User: What chemical problem does a nanobody face on this ParE-like toxin domain-containing protein from Cellvibrionales?

Model: The site is largely helical, bordered by strand and loop residues, and it mixes methionine and leucine with glutamines, histidines and acidic side chains. A binder has to cover the nonpolar parts while leaving the polar groups a partner or access to water. Every gain, loss or lack of change described here is a computed estimate, as is every structure, and none is measured.

User: Here is the target: MISLQQVLSKCPHQVPDCHIQRAMELHQQLTEGASFNRLGGKRIKQSPHIIRFKIGRGWRLLYREHGPHLVPYCLIARQCFDTTIKRR

And here is the starting nanobody: QVQLVESGGGLAKPGGSLRLSCVATGTGGRLLIMGWYRQAPGKDRELVAEINRRRYTNYADSVKGRFTISRDDAKNAVYLQMSDLKSEDTAVYYCNIEAYSRRGGRYNLYNYWGQGTRVTVSS

Predicted complex (target, then binder):
Amino acid sequence: MISLQQVLSKCPHQVPDCHIQRAMELHQQLTEGASFNRLGGKRIKQSPHIIRFKIGRGWRLLYREHGPHLVPYCLIARQCFDTTIKRR
Amino acid sequence: QVQLVESGGGLAKPGGSLRLSCVATGTGGRLLIMGWYRQAPGKDRELVAEINRRRYTNYADSVKGRFTISRDDAKNAVYLQMSDLKSEDTAVYYCNIEAYSRRGGRYNLYNYWGQGTRVTVSS
């Protein structure tokens, strides 16, 4: 599985520090058992085992469900997310 | 300064058991996700088992029902009870520990790896 640090490092130059801090806060709360719904996460309709969190207006942090707990999956920029959603 | 001390590896017969232990010192913080990974010669490192603070677990399909992960937060330790060992379980096993601290309102997240402990299953 991929760590949150590995997920964050894949976009190190384009993520403001305050968003990195928010991602770490979310991760800590999730690993201590907080509900993703209470933290603003939502299931993606097309991939119901993927939970998406908004990080500021420009980024999306995705987690994957592995049994009863969430594992970091990727951090993507909003413009890349929109492109992926509107497949050609 | 941060040390992960792994123990419990070695040689086992097929069908046998081993118990791996990993004790973290000097982490300076709260331990979140703890787990075990393995790497066999010529293969990629793969997750074996991981456990969070609520004791939720995730196991590789190849070890489900045979291996059990547990943690002891008072000792900053994670354990892997390995039962019904098979030759396919032969690998170097690595402890991985995620630690969290908060200083001056800033979150710090760290990942530590052990040096590895060898497990060999052969007749």

Numbering runs sequentially along each chain, with no antibody scheme. Each trial makes replacements in the template, meaning the best design so far.

In the binder's CDR2, Arg53 lies against target Glu32 and shares a backbone hydrogen bond with target Thr31. In CDR3, Tyr110 only grazes target Gln5. So if I introduce R53E and Y110I, does binding go down?

Model: Yes, predicted binding drops sharply, and no reliable pose emerges. Glutamate at 53 may be repelled by target Glu32, but its effect cannot be separated from that of Y110I.

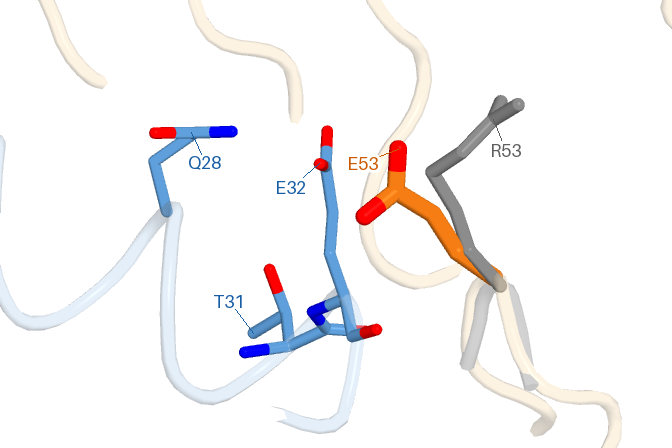
R53E is laid onto the template's pose near target Gln28, Thr31 and Glu32, with the old side chain gray, the new one orange and target residues blue. Throughout, dashed lines are the polar contacts of just the one model drawn; a bond that most other predictions lack is treated as absent in the text.

User: Binder Thr57, in CDR2, just brushes target His66 and His69. Is T57A an upgrade?

Model: No, a predicted downgrade, with an uncertain pose. Such light contacts do not explain the loss, though threonine's branched side chain may support the local backbone shape.

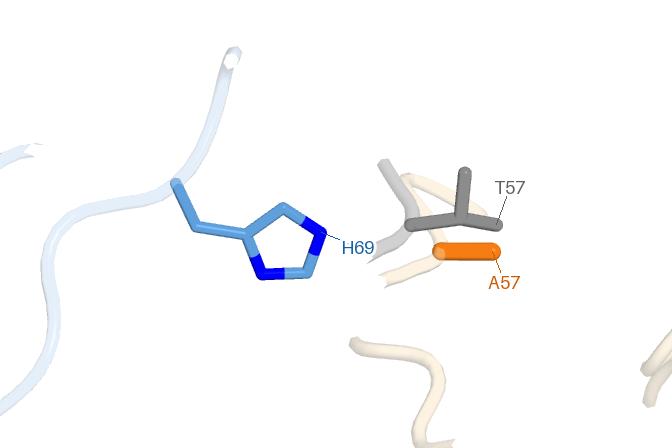
T57A is shown beside target His69.

User: Binder Asn52, also in CDR2, makes faint contact with target Thr31 and His69. Assess whether N52V damages binding to the target.

Model: It does; modelled binding suffers badly, and the binder cannot be placed with confidence. Valine lacks asparagine's hydrogen-bonding amide and branches close to the backbone, either of which could suit this spot poorly.

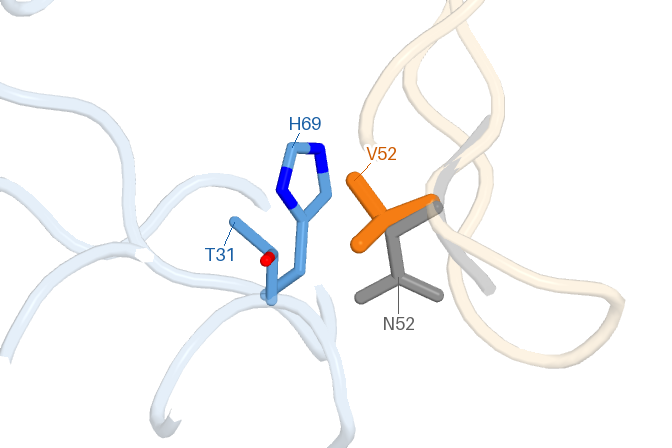
N52V is overlaid on the template's pose near target Thr31 and His69.

User: In CDR3, Leu109 nestles against target Leu4, Met24 and His27, and its backbone hydrogen-bonds to target Gln5. Which direction does binding move with L109N?

Model: Steeply downward in the prediction, with no dependable pose. The likely cause is a polar amide facing a mostly nonpolar patch, where little repays it for shedding water.

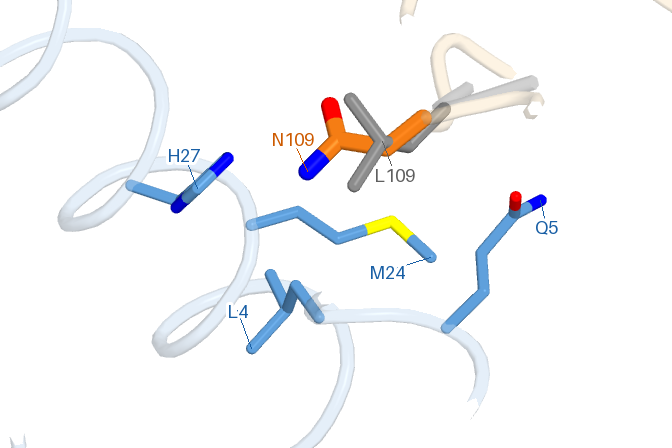
L109N is superimposed on the template's pose among target Leu4, Gln5, Met24 and His27.

User: Binder Arg53 and Arg54 both rest against target Glu32, and Arg53 has that backbone bond to target Thr31. If I introduce R53N and R54T, does binding go down?

Model: Yes, it is predicted to drop a long way, and the pose is unresolved. Removing positive charge beside a glutamate plausibly hurts, although neither replacement can be blamed alone.

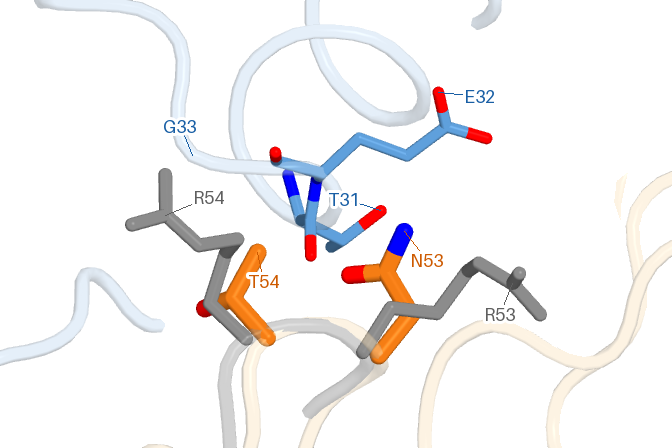
R53N and R54T are laid onto the template's pose beside target Thr31, Glu32 and Gly33.

User: Back to binder Leu109, on the patch of target Leu4, Met24 and His27. Is L109A an upgrade?

Model: No, a large computed downgrade, without a trustworthy pose. Alanine is nonpolar but short. Together with L109N, this suggests that the patch needs both nonpolar character and enough reach. The starting design remains the template.

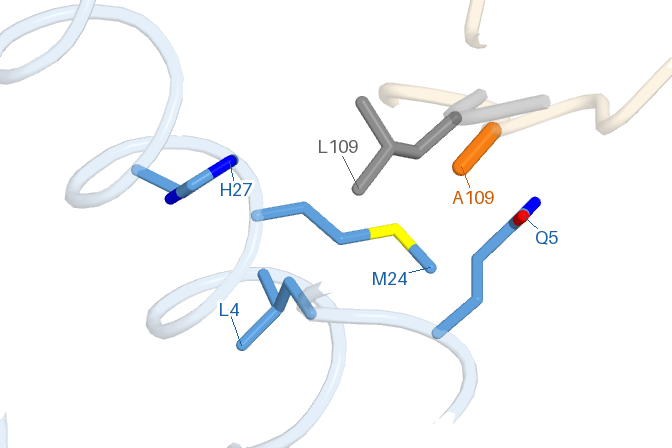
L109A is shown with target Leu4, Gln5, Met24 and His27.

User: Binder Asn111, in CDR3, touches target Gln5 and hydrogen-bonds to it through both backbone and side chain. Assess whether N111Y damages binding.

Model: It doesn't; predicted binding improves, and N111Y joins the template. Tyr111 lies against target Ser3 and Gln5, and the binder's framework Tyr37 gains contact with target Met1. Asparagine's hydrogen bonds disappear, as does the one from binder Leu109 to target Gln5, so broader surface contact seems to outweigh those bonds.

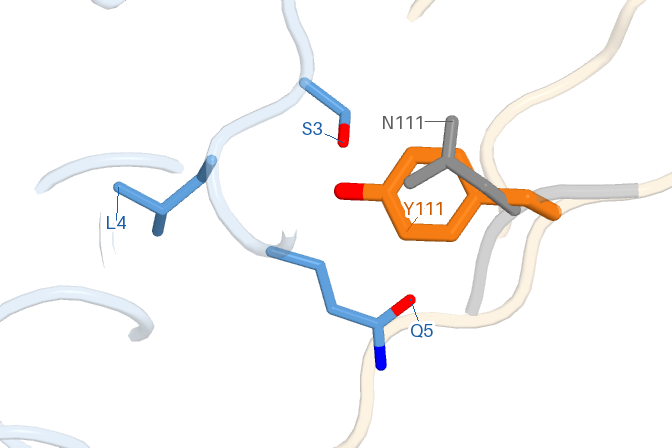
N111Y is shown near target Ser3, Leu4 and Gln5.

User: Binder Asn52 now sits against target Thr31, while Ser101 in CDR3 has no consistent target contact. Which direction does binding move with N52V and S101T?

Model: Far downward, by the prediction, leaving no reliable pose. The earlier result makes valine the suspect, and this pair says little about S101T itself.

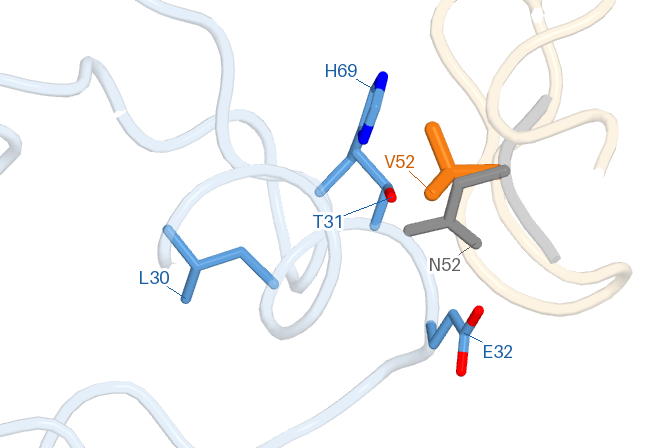
N52V is overlaid on the template's pose near target Leu30, Thr31, Glu32 and His69.

User: In CDR2, Asn58 contacts target His66 and His69, while binder Tyr111 covers target Ser3 and Gln5. So if I introduce N58I and Y111T, does binding go down?

Model: Yes, modelled binding drops, and neither replacement is kept. Ile58 retains both histidines and adds target Met1. Thr111 hydrogen-bonds to target Gln5, which binder Leu109 now touches too, but the ring's contacts are gone and binder Tyr37 leaves target Met1. Losing Tyr111 may be the main cost, though the isoleucine could contribute.

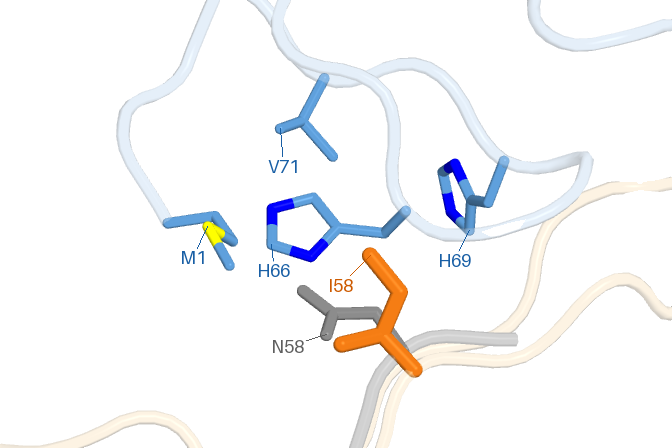
N58I is shown among target Met1, His66, His69 and Val71.

User: With binder Asn52 still against target Thr31, is N52V alone an upgrade on this template?

Model: No, a severe predicted downgrade, and the placement is again uncertain. Valine is enough to cause a large loss without S101T.

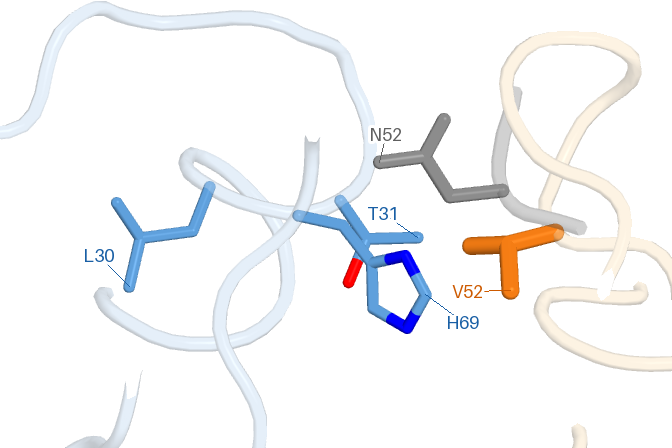
N52V is shown beside target Leu30, Thr31 and His69.

User: In CDR2, Arg55 makes no lasting contact with the target, and Asn58 meets target His66 and His69. Assess whether R55K with N58L damages binding.

Model: It doesn't; computed binding improves, and both enter the template. Leu58 contacts target Met1 and His66, giving up His69, which binder Asn52 now meets. Lys55 still has no steady partner. Leucine beside methionine is a good nonpolar match and the likelier explanation, but the trial does not isolate it.

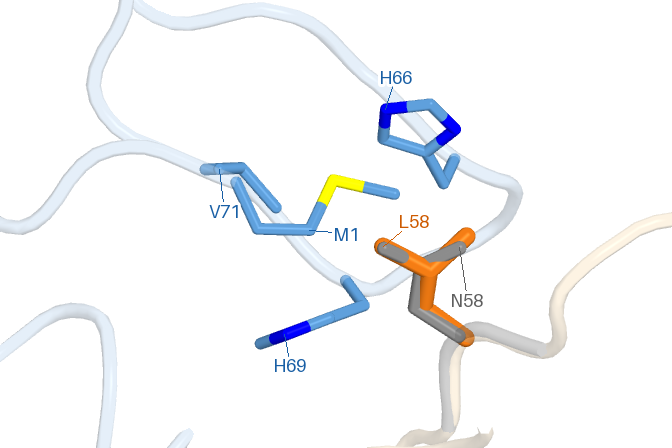
N58L is shown with target Met1, His66, His69 and Val71.

User: Binder Leu58 touches target Met1 and His66. Binder Tyr111 lies on target Ser3 and Gln5, and in this template also hydrogen-bonds to the Gln5 backbone. Which direction does binding move with L58N and Y111N?

Model: Downward, by a wide predicted margin. Asn58 returns to target His66 and His69, and binder Asn52 loses His69. Asn111 and the binder's Leu109 backbone hydrogen-bond to target Gln5, and binder Glu98 settles against target His27. Those contacts apparently cannot make up for the leucine and tyrosine. Lys55 remains in this variant, so it cannot sustain the gains alone.

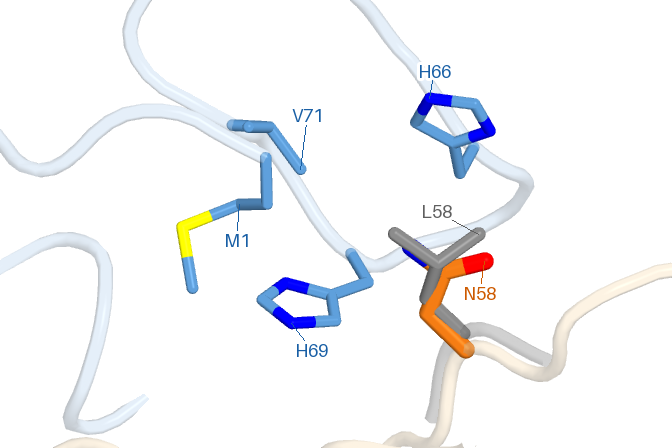
L58N is shown near target Met1, His66, His69 and Val71.

User: In CDR1, Leu32 leans on target Gln28, and binder Leu58 still meets target Met1 and His66. If I introduce L32Q and L58T, does binding go down?

Model: Yes, it is expected to fall heavily, and no convincing pose is found. Both replacements trade leucine for something more polar, so lost nonpolar contact at either position could be responsible.

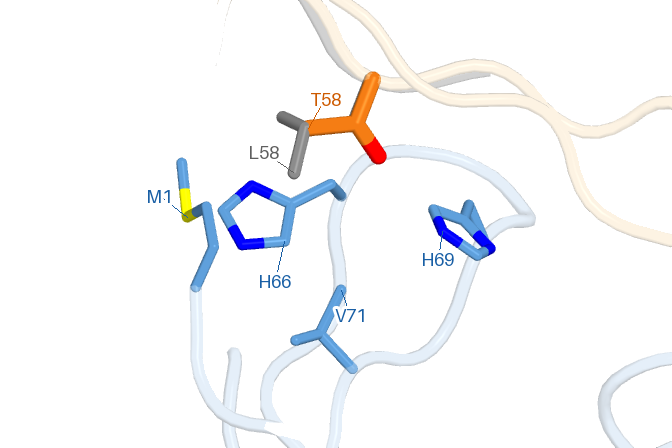
L58T is superimposed on the template's pose among target Met1, His66, His69 and Val71.

User: Binder Asn52 now fits against both target Thr31 and His69. Is N52V an upgrade in this setting?

Model: No, once more a large predicted downgrade with no dependable pose. The same result across templates suggests a local need for asparagine's shape or polarity.

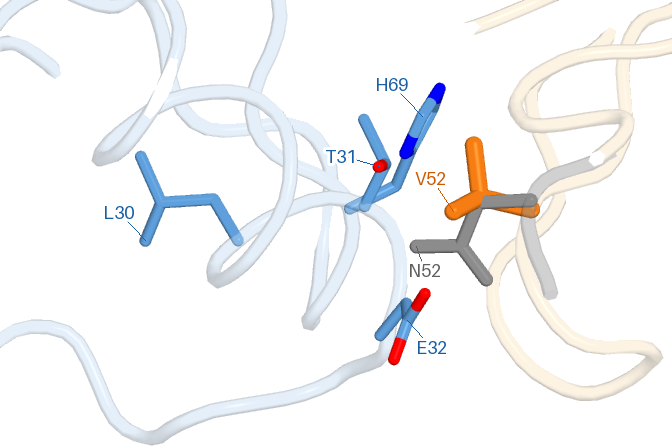
N52V is laid onto the template's pose beside target Leu30, Thr31, Glu32 and His69.

User: In CDR3, Arg106 forms a salt bridge with target Asp17 and touches Gln21. Binder Leu58 adjoins target Met1 and His66. Assess whether L58W with R106Y damages binding.

Model: It does; predicted binding suffers greatly, and the pose is in doubt. Tyrosine cannot keep the salt bridge, and tryptophan may be too bulky for leucine's space. Either or both could account for the loss.

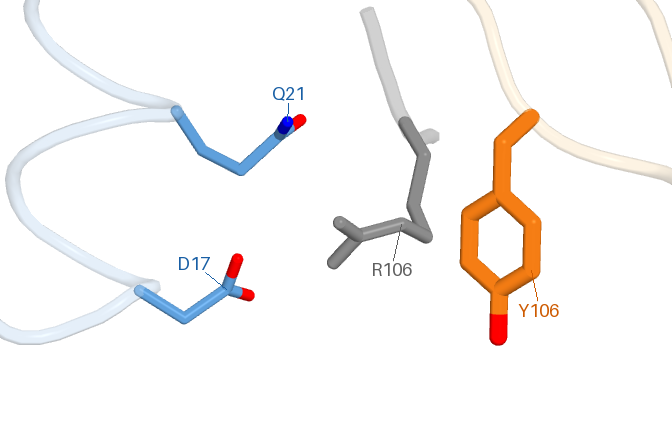
R106Y is overlaid on the template's pose near target Asp17 and Gln21.

User: Binder Tyr100, in CDR3, rests on target Gln28. Which direction does binding move with Y100I?

Model: Upward in the prediction, so Y100I is carried forward. Ile100 keeps target Gln28 and adds Met24, while binder Glu98 gains close contact with target His27. A compact aliphatic side chain probably fits beside the methionine better than the ring does.

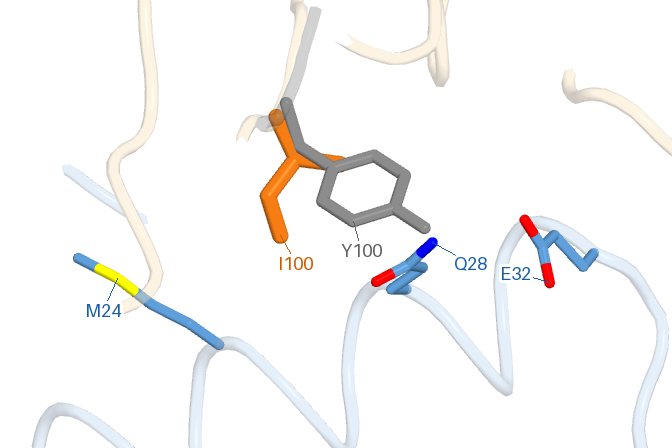
Y100I is shown with target Met24, Gln28 and Glu32.

User: Which design comes out best overall?

Model: The one carrying R55K, N58L, Y100I and N111Y. It has a confidently modelled interface and is predicted to bind far better than the start.

Its sequence is: QVQLVESGGGLAKPGGSLRLSCVATGTGGRLLIMGWYRQAPGKDRELVAEINRRKYTLYADSVKGRFTISRDDAKNAVYLQMSDLKSEDTAVYYCNIEAISRRGGRYNLYYYWGQGTRVTVSS

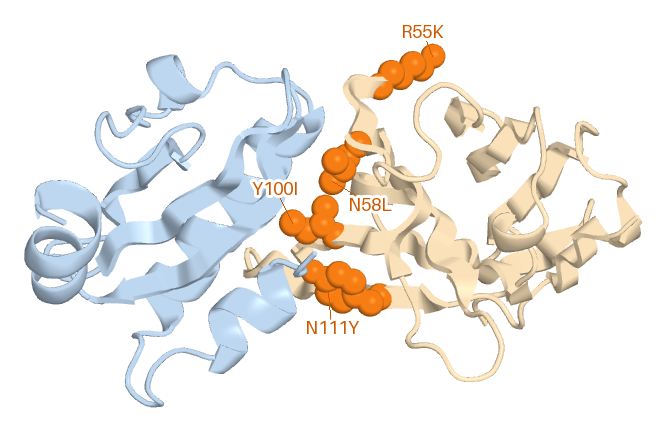
The whole final complex has the target in pale blue and the binder in pale orange, with side chains that differ from the start as orange spheres.

User: What does this target want from a binder?

Model: The predictions favor medium-sized nonpolar side chains on its nonpolar patches: binder Leu109 against target Leu4 and Met24, and Ile100 against target Met24 and Gln28. Leucine also appears to suit position 58, though it arrives together with Lys55, and in the final model it keeps target His66 but not Met1. At 111, they favor tyrosine lying over target Ser3 and Gln5.

Polar contacts surround these. Binder Asn52 fits against target Thr31 and His69, Arg30 and Arg53 form salt bridges with target Glu32, and Arg106 pairs with target Asp17. Binder Glu50 and Glu98 hydrogen-bond to target His69 and His27 respectively, and Tyr107 spans target Gln21, Met24 and Glu25, although no trial tests these three or Arg30.

The predictions argue against valine at 52, alanine at 57, and a small or polar residue at 109. On the weaker evidence of paired replacements, they also discourage removing the arginines near the target's acidic residues, making Leu32 or Leu58 polar, and putting a bulky ring at 58.